Reading a nanobody's interface with glutaredoxin

A tyrosine on one helix of glutaredoxin, a small redox protein from Bacteroidota, lies in the middle of the site this nanobody is modelled against. All structures and binding effects here are computed predictions, and experiments might show otherwise.

Target: MRTTENEILVYYNPEQNTARQVLAYARSLVSHVHEVEYHKTRFSTTIWRHILDMLGEPDPKSLLNKAHPFYREHLKGRDFNREDILNIIIRNPDIIRAPIAIRGKRAVFCENPTDILRLGAVAA

Starting nanobody: EVQLVESGGGLVQAGGSLRLSCAASGSISSIQNMGWYRQAPGKQRVVVASISNSGSTFYSNSVKGRFTISRDNAKNTVYLQMNSLKPEDTAVYYCWLLTSEGDPYWGQGTQVTVSS

Predicted structure:
């Protein structure tokens, strides 16, 4: 998964109160923002592996909201392999704790909306 | 409903300093972030620096250590102190403001020209 340097893809939950802020920051950086609502677009496991590589996150459990009811009821205290976690994310994207932004070959996990500003430099 | 007025741009020799100011006025209930972006001729606009309502800062790598962003909450004003200026800092500098509701506002820009 990648974009051009003139485009930022934002994978997000539109119902989160920070969604408008994250998109506004993205629009401050580039003229074209690809808004990808996580319930309207289903990424494959292959795409998720690329996203994890770009984030530098080898363990997909690092993306999960551990306070989410689904996590507490179904995942907490249990062992799942990497592929199981990716399939859970695909089926239940609400469990992801923050938006993901992609520019070129770079990705940022936007735990704070301002984290997306790390994509503000044009790649060399 | 929000107006941004920039000042402090101009012509300066390399190694010199400038201080940019941007005052926000109008119907401002809550500011989440203020910042500075710049656009050099023929290039994309890029982020330079930003400062949040809590005082947390961001700097692009090209200006880190040379530029300092600060804000005066009483005046709804953001400042950019630009030291050790280089010709590659030549650009139109734009003030940017994001409200807590997610509404962005842009200034009209101020020219900064750094001669060698």
């Amino acid at each position: 998964m990648r974009t051009t340097e003139n485009e930022i893809l934002v994978y997000y939950n539109p119902e989160q109160n920070t969604a408008r802020q994250v998109l506004a920051y993205a629009r401050s950086l580039v003229s074209h923002v690809h808004e990808v609502e996580y319930h309207k677009t289903r990424f494959s496991t292959t795409i998720w592996r690329h996203i994890l590589d770009m984030l530098g996150e080898p363990d997909p459990k690092s993306l999960l909201n551990k306070a989410h009811p689904f996590y507490r009821e179904h995942l907490k205290g249990r062992d799942f392999n990497r592929e199981d976690i990716l399939n859970i994310i695909i089926r239940n994207p609400d469990i992801i704790r923050a938006p993901i932004a992609i520019r070129g070959k770079r990705a940022v996990f936007c735990e704070n909306p301002t984290d997306i500003l790390r994509l503000g430099a044009v790649a060399a | 409903e929000v107006q941004l007025v920039e000042s402090g741009g101009g012509l300066v020799q390399a190694g010199g300093s400038l201080r940019l100011s941007c005052a926000a006025s109008g119907s401002i209930s809550s500011i989440q972030n203020m910042g500075w972006y710049r656009q050099a001729p023929g290039k994309q606009r890029v982020v330079v620096a930003s400062i949040s309502n809590s005082g947390s800062t961001f700097y692009s790598n090209s200006v880190k250590g040379r530029f300092t962003i600060s804000r005066d909450n009483a005046k709804n004003t953001v400042y950019l102190q630009m030291n050790s200026l280089k010709p590659e800092d030549t650009a139109v500098y734009y003030c940017w403001l994001l409200t807590s509701e997610g509404d962005p506002y842009w200034g009209q820009g101020t020219q900064v020209t750094v001669s060698s």

Numbering runs sequentially along each chain, with no antibody scheme. That tyrosine is the target's Y25, on a helical face with R20, Q21, A24, S28 and L29; a second helical patch holds T114, L117 and R118. Every mutation is in the binder, and each variant is made from and compared with the best design so far.

Q: Does N33S + S100A, in CDR1 and CDR3, cost any predicted binding?

A: No, it gains binding, and both mutations are carried forward. The binder's N33 hydrogen-bonds to the target's Y25 and rests against it; the smaller serine keeps just the bond. Position 100 bonds to the target's Q21 through its backbone, which alanine does as well as serine. These contacts do not explain the gain, and neither mutation can be credited alone.

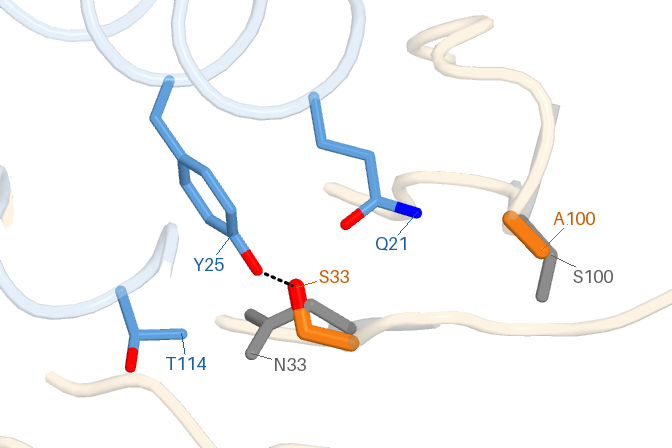
N33S + S100A near the target's Q21, Y25 and T114, with old side chains gray, new ones orange and target residues blue. Only one of the repeated predictions is pictured each time, with dashes for its possible hydrogen bonds; a bond that most other predictions lack is treated as absent in the text.

Q: If F58L in CDR2 were the only difference, would predicted binding remain the same?

A: No, it would fall sharply, so F58 stays. Its ring lies against the target's L117 and R118, whereas the leucine variant cannot be placed reliably. A broad aromatic face probably covers these two side chains better than leucine can.

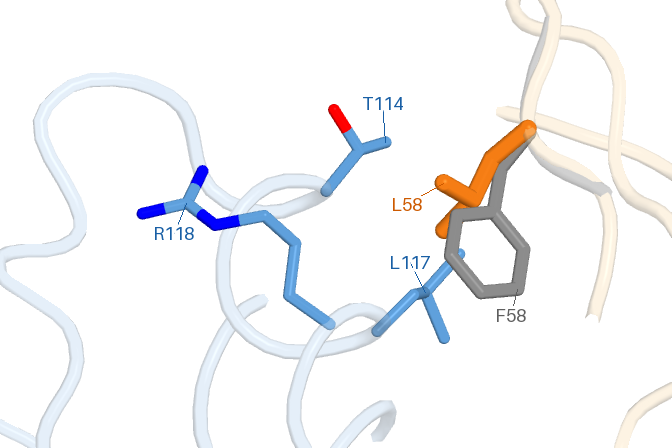
F58L laid onto the earlier design's pose, with the target's T114, L117 and R118.

Q: Does S50V in CDR2 make the binder stickier in the model?

A: Yes, stickier, and V50 is carried forward. Serine only grazes the target's L117, while valine settles against it. Replacing a small polar group with a branched hydrocarbon plausibly buries more of that greasy leucine.

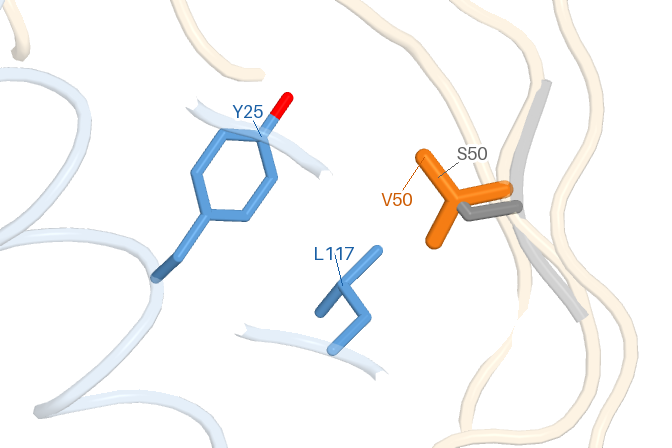
S50V with the target's Y25 and L117.

Q: Does S33W in CDR1 cost any predicted binding?

A: Yes, a great deal, and S33 stays. Tryptophan leans on the target's Y25 and T114 but gives up serine's hydrogen bond to Y25. The binder's Q32 also loses its bond to Y25 and its close fit with Y25 and Q21. New hydrogen bonds, from Q32 to Q21 and from the binder's Q44 to the target's N6 and R103, do not compensate. The bulky ring seems to disrupt the polar arrangement around the tyrosine.

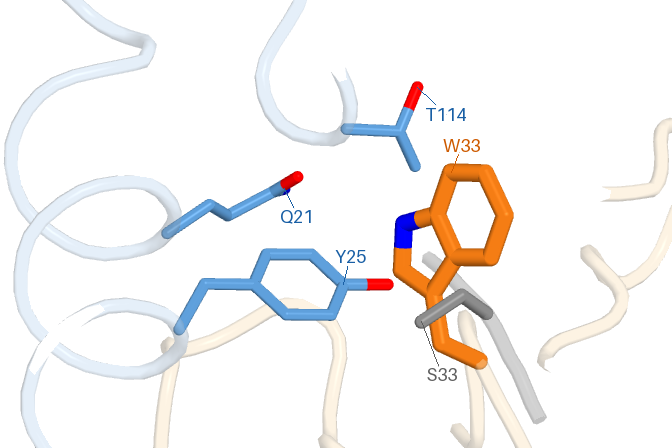
S33W with the target's Q21, Y25 and T114.

Q: If V50T + T99F, in CDR2 and CDR3, were the only difference, would predicted binding hold?

A: No, it would drop steeply, and neither is kept. T50 still meets the target's L117, though with a hydroxyl replacing a methyl. T99 skims the target's Q21, whereas F99 makes a backbone hydrogen bond to R20. Meanwhile the binder's Q32 lets go of Y25, and A100 loses its bond to Q21. Either mutation could be responsible.

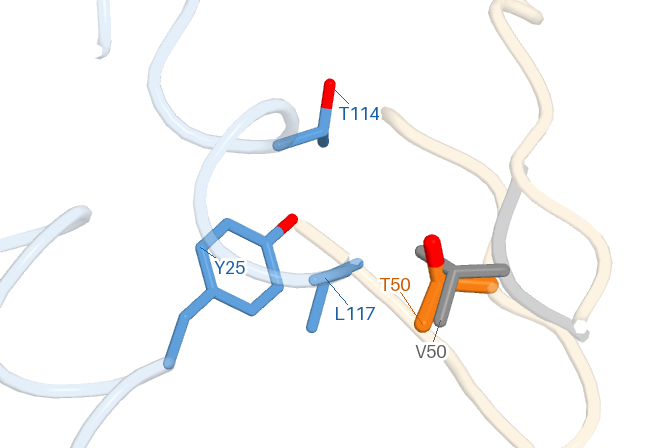
V50T, one mutation of this pair, with the target's Y25, T114 and L117.

Q: Is W96V in CDR3 predicted to make the binder stickier?

A: No, far less sticky, so W96 stays. Tryptophan spans the target's Y25 and S28, while valine finds no lasting contact and the binder shifts. The binder's Q32 loses its bond to Y25, V47 leaves L29 and L98 leaves Q21. Q32 now bonds to Q21's backbone, S33 rests on Y25 and the binder's Y37 reaches L29, without making up the loss. The large ring probably helps seat the whole nanobody.

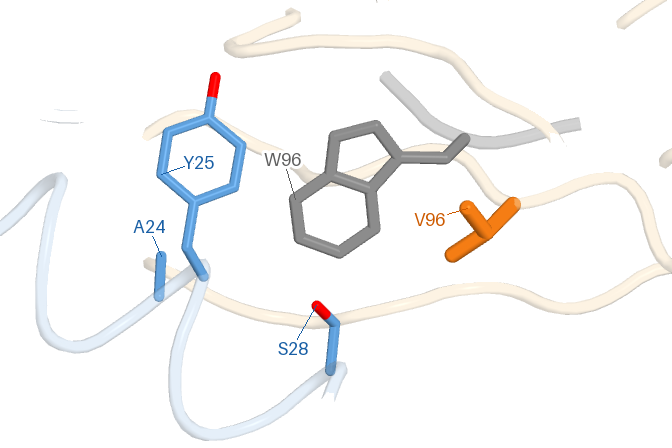
W96V with the target's A24, Y25 and S28.

Q: Does A100L in CDR3 cost any predicted binding?

A: No cost; binding roughly holds, and with no gain A100 stays. Both residues hydrogen-bond to the target's Q21 through the backbone. Leucine's extra carbons find no new partner, which may be why they matter so little.

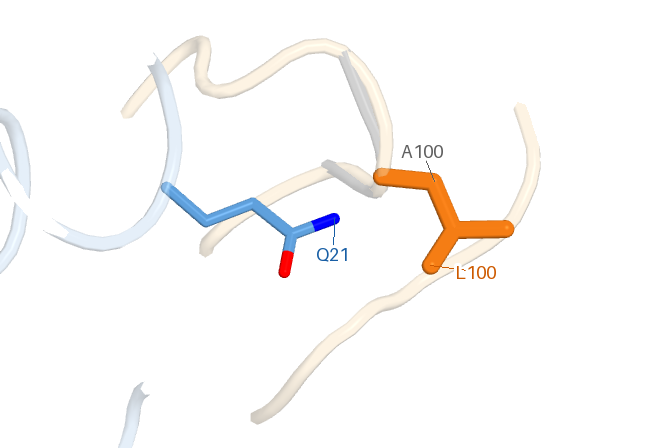
A100L with the target's Q21.

Q: With L98M in CDR3 as the only difference, would predicted binding remain the same?

A: No, it would decrease, and L98 stays. Methionine touches the same target residues as leucine: Q21, A24 and Y25. However, the binder's Q32 loses its hold on Y25 and A100 its bond to Q21, although S33 gains contact with the tyrosine. Leucine's compact, forked shape may position its neighbours better than a long, flexible chain does.

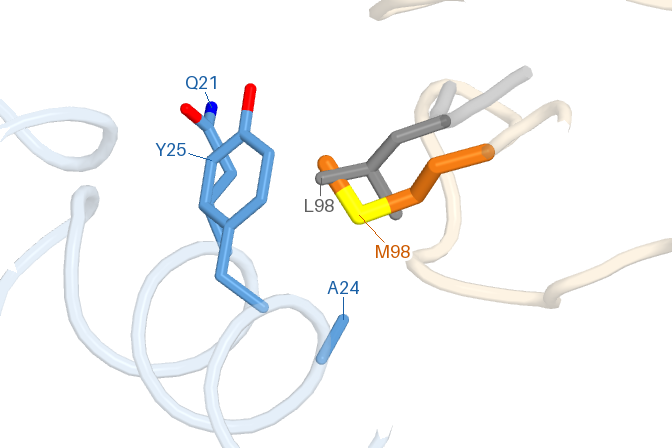
L98M with the target's Q21, A24 and Y25.

Q: Does L98I + E101D, both in CDR3, make the binder stickier in the model?

A: No, much less sticky, and both are dropped. Beforehand, L98 nestles among the target's Q21, A24 and Y25, and E101 only brushes R20. The variant has no dependable placement, so its contacts are unknown. Isoleucine branches closer to the backbone and aspartate shortens the acid's reach, but their effects cannot be separated.

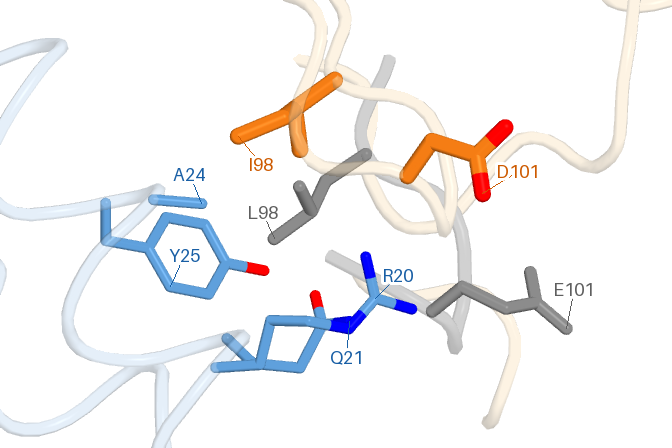
L98I + E101D with the target's R20, Q21, A24 and Y25.

Q: Does F58L + T99P, in CDR2 and CDR3, cost any predicted binding?

A: Yes, the loss is large, and neither is kept. The ring covering the target's L117 and R118 is gone, proline constrains the backbone where T99 skimmed Q21, and the model settles on no clear arrangement. F58L alone already causes a large loss, so this says little about proline.

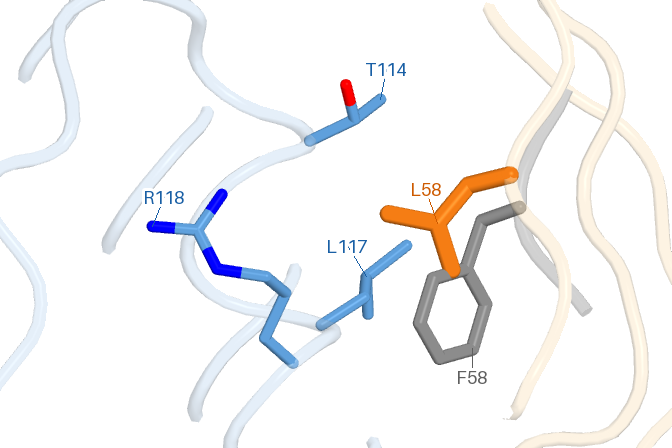
F58L, one mutation of this pair, with the target's T114, L117 and R118.

Q: If Q32K in CDR1 were the only difference, would modelled binding be unchanged?

A: No, it would decrease, so Q32 stays. Glutamine lies against the target's Q21 and Y25 and hydrogen-bonds to the tyrosine. Lysine keeps only the Q21 contact. A neutral amide, able to both donate and accept hydrogen bonds, seems a better partner for Y25 than a longer, charged amine.

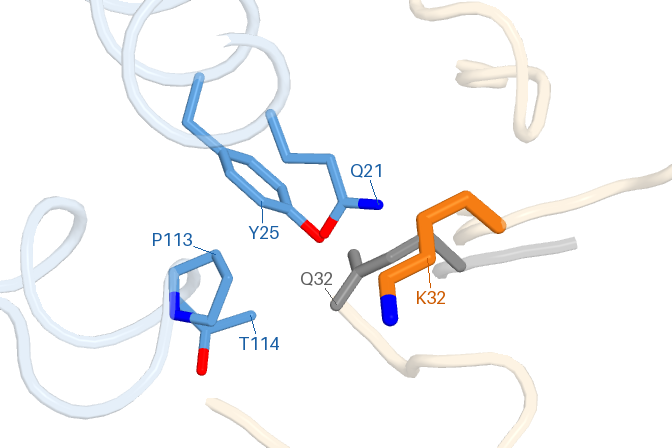
Q32K with the target's Q21, Y25, P113 and T114.

Q: Is G102R in CDR3 expected to make the binder stickier?

A: No, less sticky, and G102 stays. Glycine hardly meets the target's R20, Q21 and A24. Arginine presses against all three and hydrogen-bonds to the target's N17, but brings its positive charge close to R20. The binder's Q32 also loses its contacts with Q21 and Y25, while S33 gains one with Y25. Repulsion and the displaced glutamine probably outweigh the added contact.

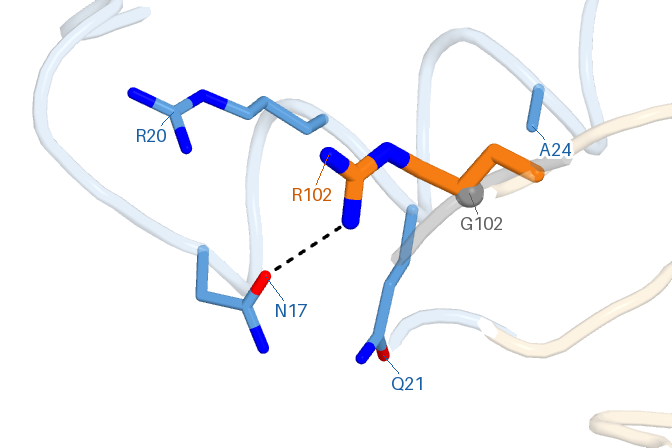
G102R with the target's N17, R20, Q21 and A24.

Q: Does A100L + E101Q, both in CDR3, cost any predicted binding?

A: No cost; binding is about level, and the best design so far stands. L100 preserves the backbone bond to the target's Q21. Q101 makes a backbone bond to R20, which E101 only brushed. Since A100L alone is also neutral, the negative charge at 101 appears dispensable.

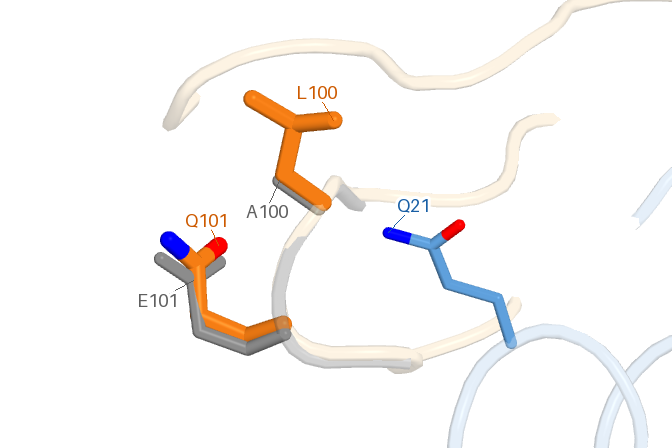
A100L + E101Q with the target's Q21.

Q: If F58A in CDR2 were the only difference, would predicted binding stay the same?

A: No, it would decrease greatly, and F58 remains. Alanine leaves just a methyl where the ring met the target's L117 and R118, and the binder's position becomes uncertain. Together with the leucine result, this suggests that the patch needs a large, flat side chain.

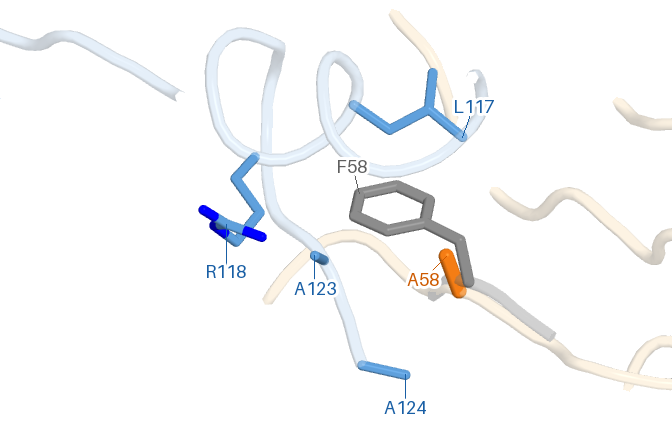
F58A with the target's L117, R118, A123 and A124.

Q: Does V50T + A100Y, in CDR2 and CDR3, make the binder stickier in the model?

A: No, far less sticky, and neither is kept. V50 had rested on the target's L117 and A100 had bonded to Q21; the variant gives no trustworthy complex. Both variants containing V50T fare badly, consistent with a hydroxyl being unwelcome beside L117. Yet V50T is never tested alone, and the bulky tyrosine may contribute.

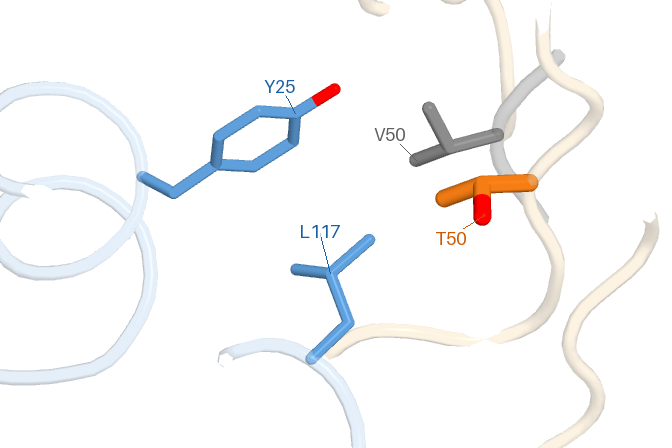
V50T, one mutation of this pair, with the target's Y25 and L117.

Q: Does S33E + S52G, in CDR1 and CDR2, cost any predicted binding?

A: Yes, much is lost, and both are discarded. S33 had hydrogen-bonded to the target's Y25, and S52 had lightly touched T114. The model cannot dock the variant with any certainty. Glutamate may crowd the tyrosine or bury a charge, and glycine may loosen CDR2, but the cause is unresolved.

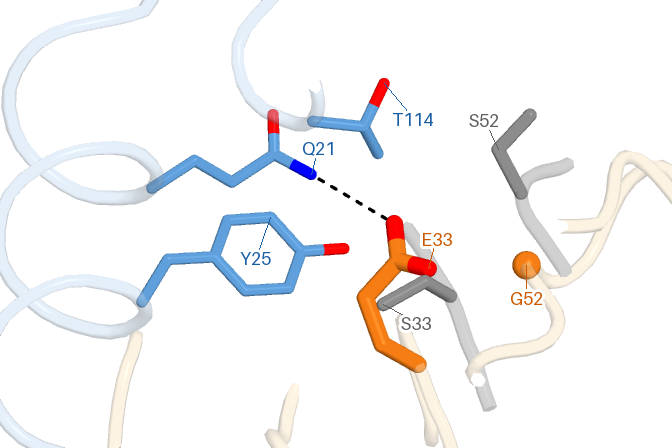
S33E + S52G with the target's Q21, Y25 and T114.

Q: If S52T in CDR2 were the only difference, would predicted binding remain the same?

A: Yes, about the same, so S52 stays. Serine and threonine both make only glancing contact with the target's T114, and the added methyl seems to find nothing to grip.

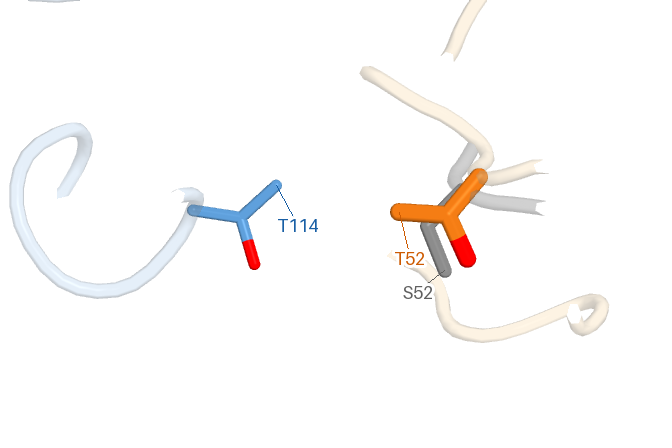
S52T with the target's T114.

The best design overall is N33S + S50V + S100A. It is predicted to bind far better than the starting nanobody, and its interface is modelled with confidence.

Final nanobody: EVQLVESGGGLVQAGGSLRLSCAASGSISSIQSMGWYRQAPGKQRVVVAVISNSGSTFYSNSVKGRFTISRDNAKNTVYLQMNSLKPEDTAVYYCWLLTAEGDPYWGQGTQVTVSS

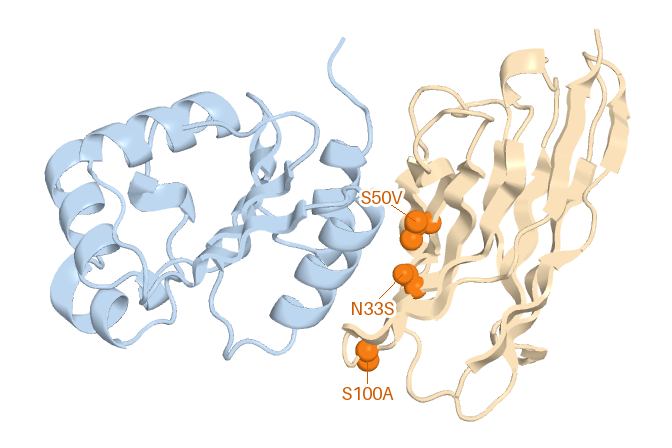
The whole final complex, with the target pale blue, the binder pale orange and side chains that differ from the start as orange spheres.

Around the target's Y25, the predictions favor neutral hydrogen-bonding partners, the binder's Q32 and a small S33, alongside close nonpolar contact from a large ring at 96 and leucine at 98. At the target's L117 and R118, they favor an aromatic F58, with a small hydrophobic V50 against the leucine. The binder's framework residues Y37 and W106 meet the target's S28, and V47 meets L29, though none of the three was varied.

Position 100 binds through its backbone and accepts alanine or leucine, while glutamine at 101 and threonine at 52 appear tolerated. The predictions argue against shrinking 58 or 96, reshaping 98, putting a bulky ring at 33 or placing a positive charge near the target's R20. They also disfavor trading Q32's hold on the target's Y25 for new contacts elsewhere: every variant seen to lose that hydrogen bond is predicted to bind less well.